# A helical minibinder against a calponin-homology domain protein

The target is a calponin-homology (CH) domain-containing protein from Euteleostomi.

Target sequence: MIYTDWANHYLAKSGCPRLIKDLTQDIADGVLLAEIIQIIANEKVEDINSCPRSQSQMIENVDACLSFLEARGVNVQGLSSEEIWNGNLKTILGLFFNLSRYKQQQQQQQQYYQSLLELQQQVTHQATGAATTSHHKTQDMQSRSSIQ

Starting binder: SEEDEDETEEEIEARAKRQFAAQSDYFQRILRSSDLSAEELQRLLRQFNEALDRLDEEYEAALERARRRQ

Structure prediction before any mutation:
């Protein structure tokens, strides 16, 4: 299933003991979904029940995930927490498409800010005068697992 | 090389943002309006990811060319 390898790449890098075997089943209770989002955003998702026992608790977890993403500018319009809980493939794939897009935008923005910091440092250290093209590094990492 | 010969880095970024937004909007419309099988959905998503990868490569190449002109 598309996005399985993409998500597992981040789960594995973070040292998470759980990996996705079946995308639609494994994210339905919102626990693993919250883990993925926390790794992507590098920020804790609040109000997650780590051991949900009811449909209501699972849907609340997914709602917390969607609210977290919306607050950070990720498009969640038309994404239903109930449909995600039900394993609706269209909704889940739409969610992961938007989440992967968000991660890519974050990486591009970090590269931009790093470039500005390097320019500012060059102005400060003008006597050492080594202007170099040091901005190539992230493209290689992005292309290794581009299809999800 | 026609379009990016005189583009600034800011113009290149703005064009890339429009291209990525257009692909995202197109994909979301298809998801919401289409009755696709799981296999068709995955094929379509692979095509969209490939298109995004090409846009990203073009963006990086355009950026590299603009930086060399300096």
């Amino acid at each position: 299933m598309i996005y399985t390898d993409w998500a597992n790449h981040y789960l594995a890098k973070s040292g998470c003991p759980r990996l996705i075997k079946d995308l639609t089943q494994d994210i339905a209770d919102g626990v693993l979904l919250a883990e993925i989002i926390q790794i992507i955003a590098n920020e804790k998702v609040e109000d997650i029940n780590s051991c949900p026992r009811s449909q209501s608790q699972m849907i609340e977890n997914v709602d917390a995930c969607l609210s977290f993403l919306e607050a950070r500018g990720v498009n969640v319009q038309g994404l239903s927490s109930e449909e995600i809980w039900n394993g609706n493939l269209k909704t889940i794939l739409g969610l992961f498409f938007n989440l992967s897009r968000y991660k890519q935008q974050q990486q591009q923005q970090q590269q931009y800010y790093q470039s500005l910091l390097e320019l500012q440092q060059q102005v400060t250290h003008q006597a050492t005068g080594a202007a170099t093209t040091s901005h190539h590094k992230t493209q290689d990492m992005q292309s290794r697992s581009s299809i999800q | 090389s026609e379009e990016d010969e005189d583009e600034t880095e800011e113009e290149i970024e703005a064009r890339a943002k429009r291209q990525f937004a257009a692909q995202s909007d197109y994909f979301q419309r298809i998801l919401r309006s289409s009755d696709l099988s799981a296999e068709e959905l995955q094929r379509l998503l692979r095509q969209f990811n490939e298109a995004l990868d090409r846009l990203d490569e073009e963006y990086e190449a355009a950026l590299e060319r603009a930086r060399r002109r300096q």

All structures and outcomes here are computed predictions, untested by experiment.

The 70-residue binder has two helices joined by a loop. From helix 1, F27 rests on target F97 and Q28 hydrogen-bonds to N98, while loop residue S34 makes a backbone hydrogen bond with K90. From helix 2, L41, L45 and L52 cover a largely hydrophobic strip formed by target I2, Y3, L89, K90, L93 and F97. Binder Q42 meets the target's N-terminus, and N49 lies against I147. This is the first working design.

1. D56T is a predicted step back from the starting design. The helix 2 aspartate only grazes target Q104 and Q108, yet with threonine the binder finds no reliable pose. Such slight contacts do not explain the loss, though a β-branched residue may suit the helix less well.

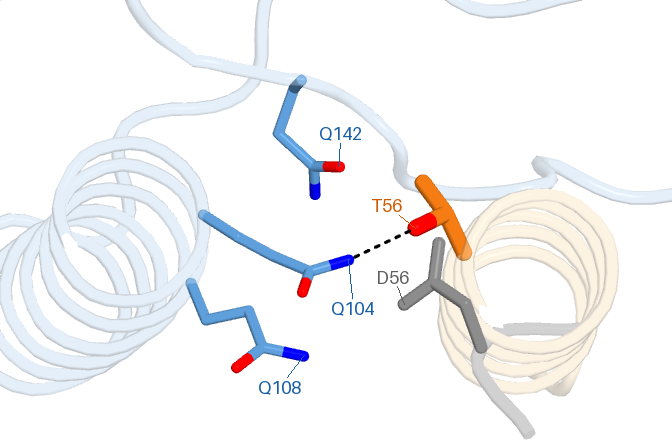
D56T near target Q104, Q108 and Q142, with the old side chain gray, the new one orange and target residues blue. Throughout, dashed lines are the polar contacts of just the one model drawn; the text counts only contacts that most of the models share.

2. Predicted binding deteriorates after F27M+S34Y, and the complex cannot be modelled with confidence. Binder F27 had lain against target F97, and S34 had bonded to K90 through the backbone. Losing an aromatic pairing or crowding the loop could each be responsible.

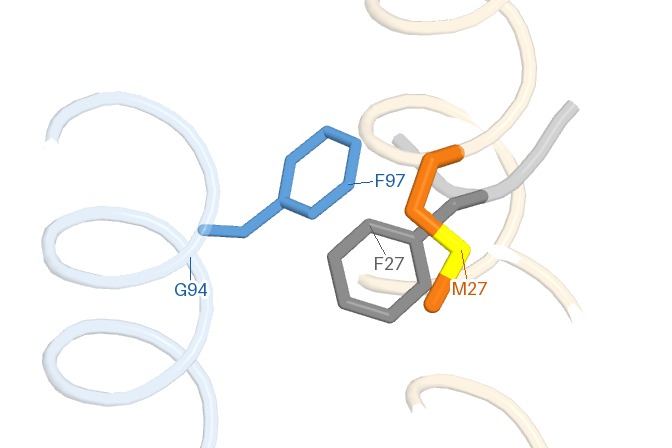
F27M with target G94 and F97.

3. E9M greatly boosts predicted binding. The glutamate in helix 1 has no lasting partner, whereas methionine settles against target S115, L116 and L119. The pose shifts: binder F20 and L52 engage Q104, and Y59 hydrogen-bonds to the backbone of Q108. A flexible nonpolar chain suits these leucines and plausibly anchors the end of the binder far from the loop. This mutant becomes the working design.

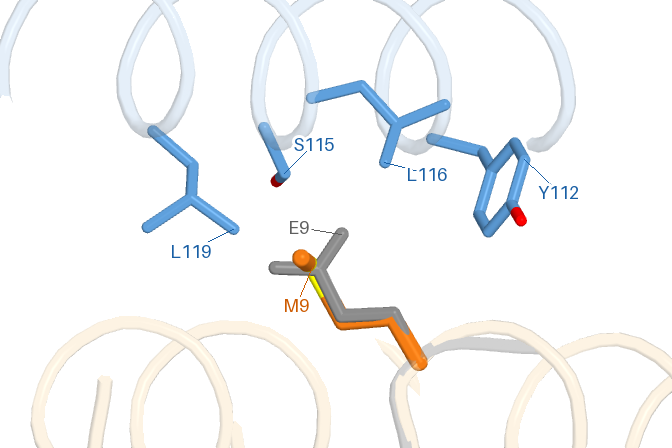
E9M with target Y112, S115, L116 and L119, the old binder laid onto the new pose.

4. The modelled grip of the D53S mutant loosens. The helix 2 aspartate brushes target Q104, while serine keeps no regular contact, and neighbouring L52 loses its backbone hydrogen bond with Q104. Serine's modest helix propensity may contribute.

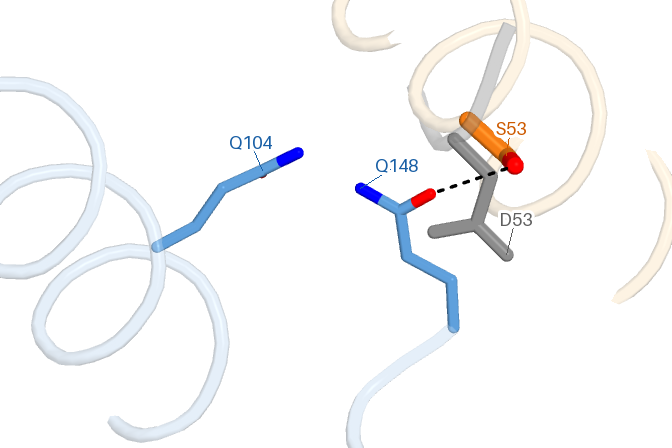
D53S with target Q104 and Q148.

5. In silico, A38L should sharply lower affinity. The alanine, early in helix 2, just reaches target L89, and with leucine no dependable pose emerges. A larger hydrophobic group might seem a natural partner for L89, but there is probably too little room.

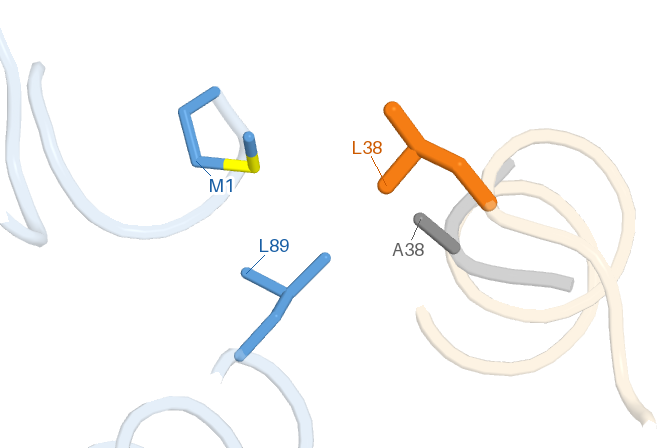
A38L with target M1 and L89.

6. K17E+F20Y gives much poorer predicted binding. Binder position 17 stays off the target with either charge. Y20 keeps the phenylalanine's contacts with target Q104 and Q108 and adds a backbone hydrogen bond with R101. Helix 2, however, loses its L45–F97, L52–Q104 and D56–Q108 contacts. The charge reversal might disturb the binder itself, but the two mutations are not separated here.

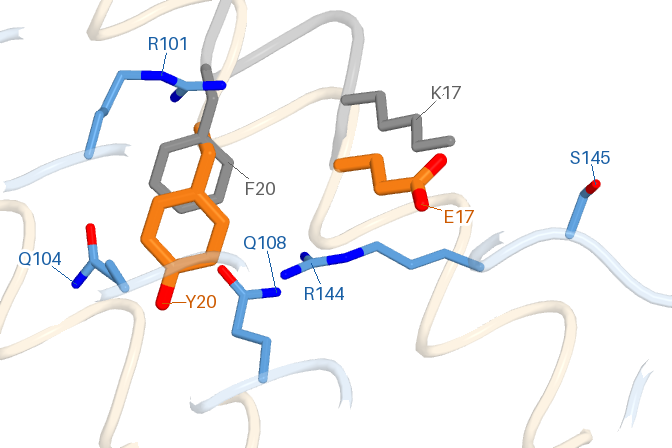
F20Y and K17E with target R101, Q104, Q108, R144 and S145.

7. L31D marks a large predicted regression. The leucine, late in helix 1, only skims target G94, but the aspartate mutant has no trustworthy pose. A carboxylate near this mostly nonpolar surface would be costly to strip of water, and it may also upset the binder's own packing.

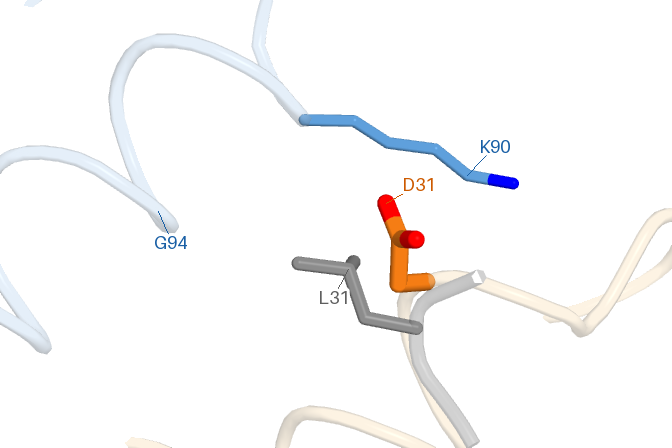
L31D with target K90 and G94.

8. Computed binding declines after S34A+L63F. Alanine preserves the loop's backbone bond with target K90. In helix 2, L63 touches both Q111 and Y112, whereas phenylalanine retains only Y112, and binder F20, D56 and Y59 all lose interactions with Q108. The rigid ring may pry this region apart, although it is not tested alone.

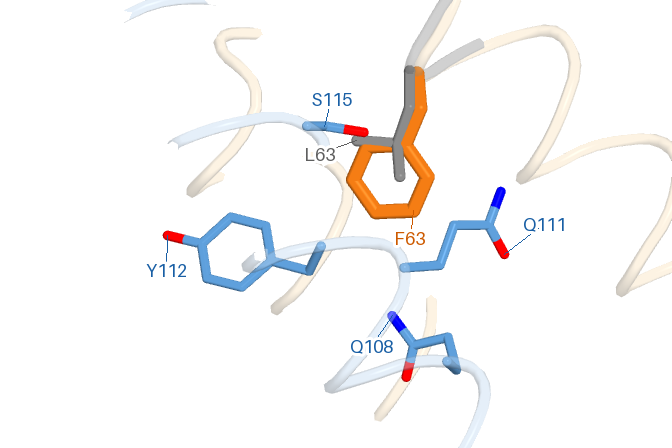
L63F with target Q108, Q111, Y112 and S115.

9. Q28M leaves predicted binding about as it was. The binder trades a hydrogen bond to target N98 for methionine packing against F97, and L45 gains contact with Y3. Either polar or nonpolar chemistry seems acceptable here.

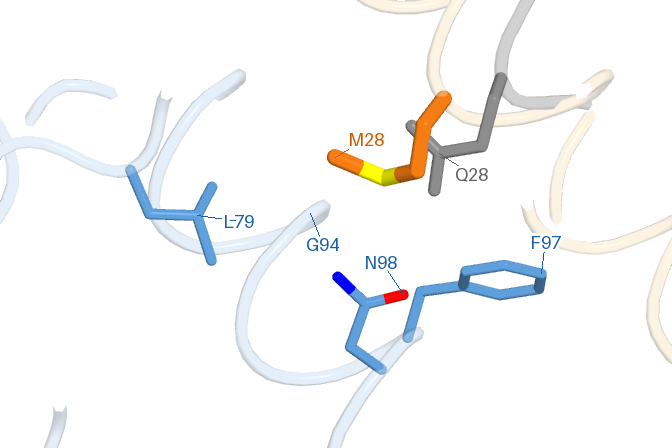
Q28M with target L79, G94, F97 and N98.

10. With E13S+R46I+L52F, the modelled grip neither tightens nor loosens appreciably. Binder position 13 still meets target Y112, while isoleucine at 46 makes lighter contact with I2 than arginine does. F52 occupies the leucine's place against F97 and R101, without the backbone bond to Q104. These positions appear tolerant, unless their effects cancel.

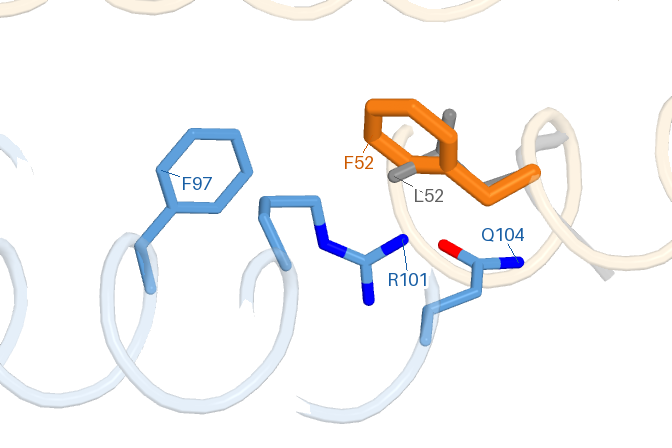
L52F with target F97, R101 and Q104.

11. N49H+L52Q+E60M is expected to raise affinity. Binder N49 only fringes target I2, Y3 and F97, but histidine hydrogen-bonds to Y3 and lies against both Y3 and I147, as suits a polar ring. Q52 gives up the leucine's packing and lightly touches Q104, while M60 keeps the glutamate's contact with Q111. Elsewhere, binder S24 meets R101 and D25 forms a salt bridge with it, though the M9–L116 and D56–Q108 contacts lapse. Histidine is an attractive explanation, but the credit belongs to the set, and all three enter the working design.

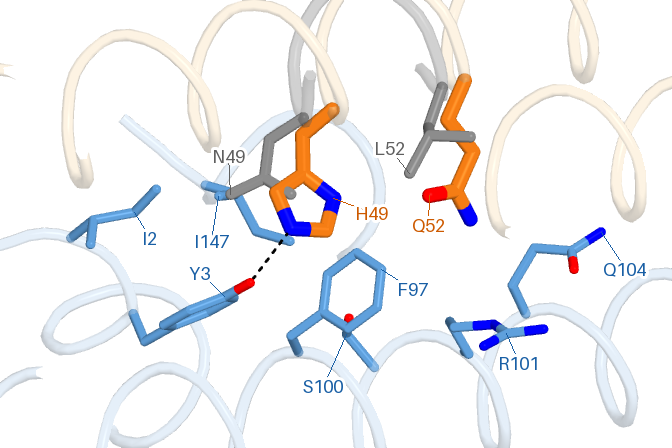
N49H and L52Q with target I2, Y3, F97, S100, R101, Q104 and I147.

12. Predicted binding is essentially unaffected by F48R+Q52M. Binder F48 sits on target F97, and arginine abandons that contact. Methionine at 52 takes up F97 and R101 and restores the backbone bond with Q104, as the pose shifts. One hydrophobic contact may be standing in for the other.

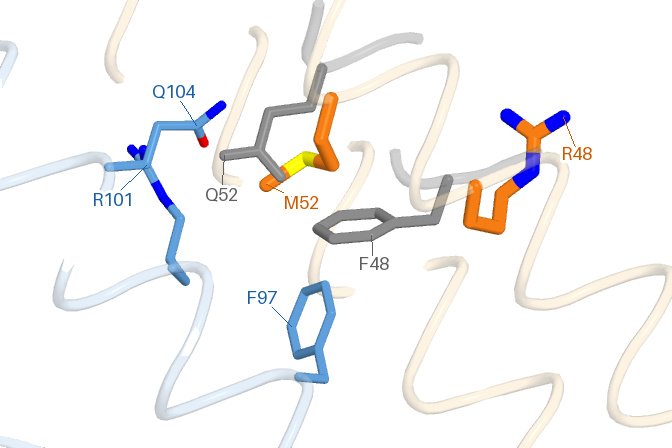
Q52M and F48R with target F97, R101 and Q104.

13. M9F+Y59W falls behind the working design in the prediction. F9 extends the methionine's reach from target S115 and L119 to Y112 and L116. W59 also reaches Y112, but lacks the tyrosine's hydrogen bond to the Q108 backbone. The D25–R101 salt bridge and the F20–Q104 and L63–Q111 contacts disappear as well. The larger rings seem to gain local contact at the expense of the wider fit.

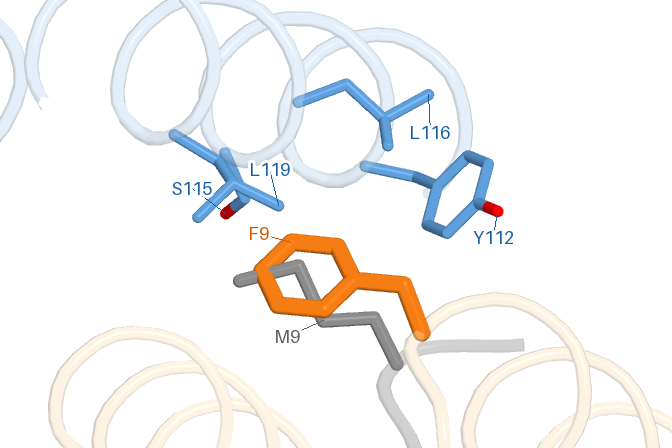
M9F with target Y112, S115, L116 and L119.

14. Predicted binding improves after S34D+L36Y. In the binder's loop, aspartate replaces the serine's backbone bond to target K90 with a salt bridge, and S33 now supplies a backbone bond to that lysine. Position 36 stays clear of the target before and after. A38 settles on L89, and Q42 takes over L93 from L41. Charge pairing is the likeliest cause, though Y36 could help shape the loop. Both mutations are carried forward.

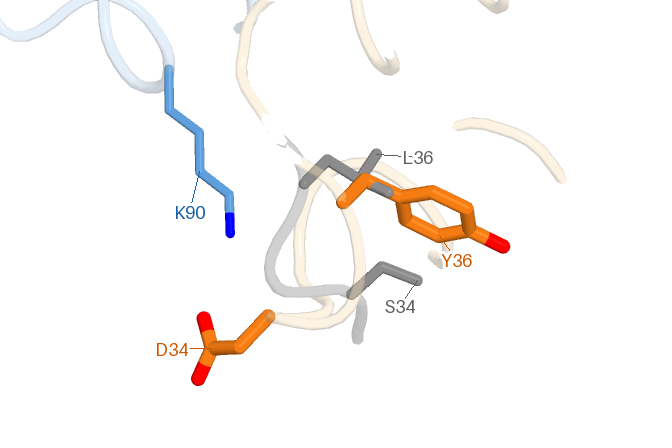
S34D and L36Y with target K90.

15. D53T makes little difference to predicted binding. In the current working design, binder D53 forms a salt bridge with target R144, whereas threonine has no consistent partner. Other contacts rearrange, with M9 regaining L116 and H49 leaving I147. This salt bridge appears dispensable.

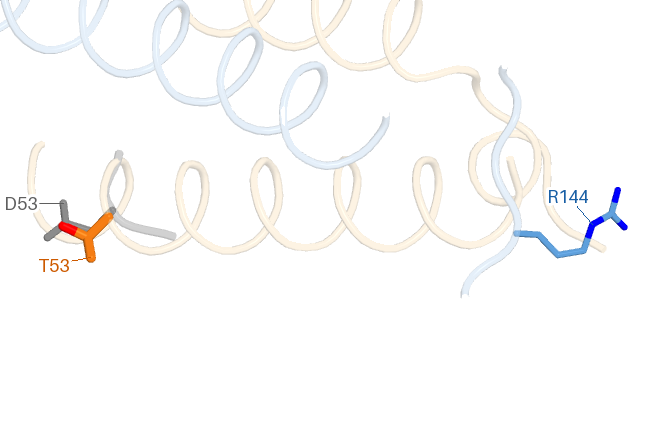
D53T with target R144.

16. The computed grip of the L41A mutant slackens. The helix 2 leucine leans on target K90, while alanine makes only glancing contact with L93. The L31–K90 backbone bond and Q42–L93 packing also go. Leucine's bulk probably supports this whole corner of the interface.

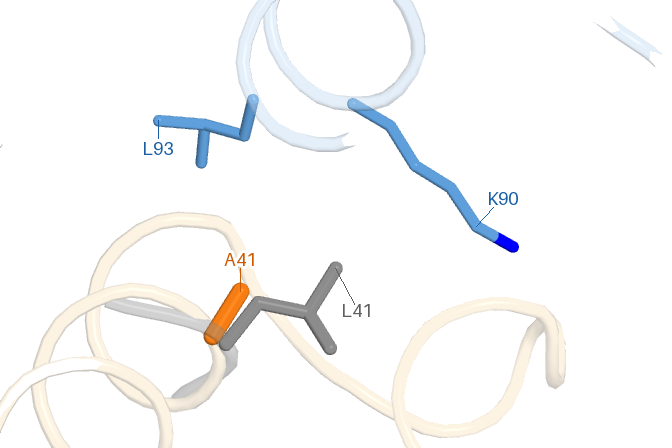
L41A with target K90 and L93.

17. In the model, F20Y+R67H should lower affinity. Y20 retains target Q104 and Q108. Near the end of helix 2, R67 stretches along E118 and L119 and hydrogen-bonds to Q122. The shorter histidine keeps L119, touches T133 and bonds to the S115 backbone, but loses E118 and Q122, while binder L63 leaves Y112. Arginine's reach and charge may better suit a surface bearing a glutamate.

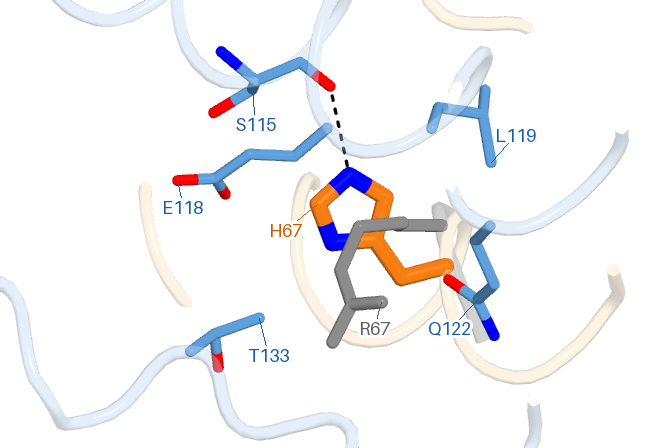
R67H with target S115, E118, L119, Q122 and T133.

18. F20Y+D53N+D56N yields comparable predicted binding. Both binder aspartates lose their salt bridges to target R144, with N53 now skirting Q148 and N56 hydrogen-bonding to Q111. Y20 again keeps Q104 and Q108. Its tolerance here suggests, without proving it, that K17E and R67H drive the losses in the other F20Y mutants.

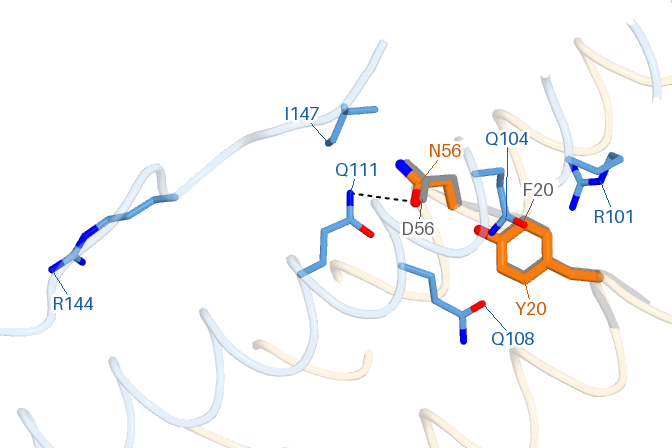
F20Y and D56N with target R101, Q104, Q108, Q111, R144 and I147.

19. E13L+Q23L+Q28G is predicted to be level with the working design. Binder L13 adds target Q108 to the glutamate's contact with Y112, and position 23 remains unengaged. G28 forfeits the hydrogen bond to N98 and most contact with F97. As with Q28M, the N98 bond seems inessential.

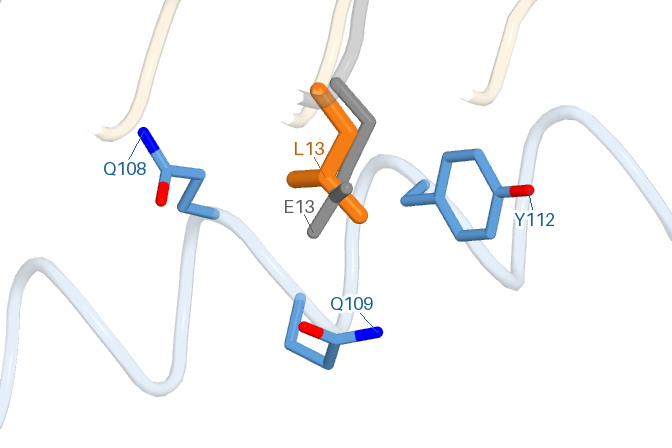
E13L with target Q108, Q109 and Y112.

The best design overall is mutant 14, which carries E9M+S34D+L36Y+N49H+L52Q+E60M. It has a confidently modelled interface and is predicted to bind far better than the start.

Final binder: SEEDEDETMEEIEARAKRQFAAQSDYFQRILRSDDYSAEELQRLLRQFHEAQDRLDEEYMAALERARRRQ

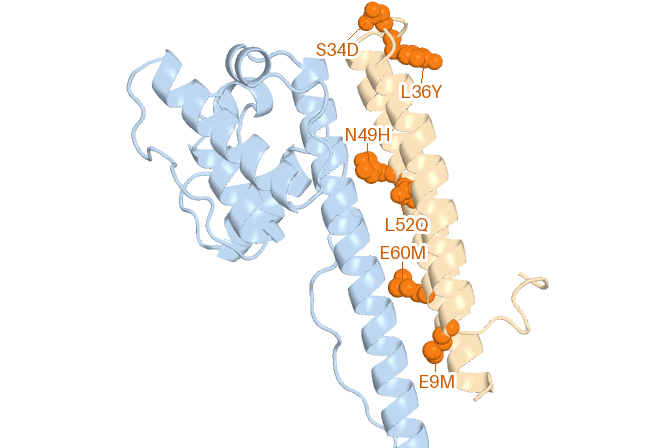
The final complex, with the target pale blue, the binder pale orange and side chains that differ from the start as orange spheres.

The predictions favor a binder that holds both ends of an extended site. At one end, methionine at binder position 9 meets target S115 and L119, and its introduction is the only gain traced to a single mutation. Nearby, they favor keeping Y59 for its hydrogen bond to Q108, leucine at 63 against Y112, and the long, basic R67 beside E118 and Q122, although each is tested only alongside another mutation.

At the other end, the predictions favor nonpolar cover for target L89, L93 and F97, with a small residue at binder position 38 and leucines at 31 and 41. F27 and L45 also sit on F97 in the best design. An acidic residue at 34 facing K90 and a polar ring at 49 facing Y3 both belong to favored combinations. Binder positions 13, 28 and 52 accept varied side chains, and the salt bridges to R144 appear optional.

The changes to avoid, on these predictions, are added bulk at 38, an acid at 31 and truncation at 41. Serine at 53 and threonine at 56 also fare worse in the early designs that test them. Larger rings at 9, 59 and 63 and charge reversal at 17 call for caution, since each appears only in a combination predicted to weaken binding.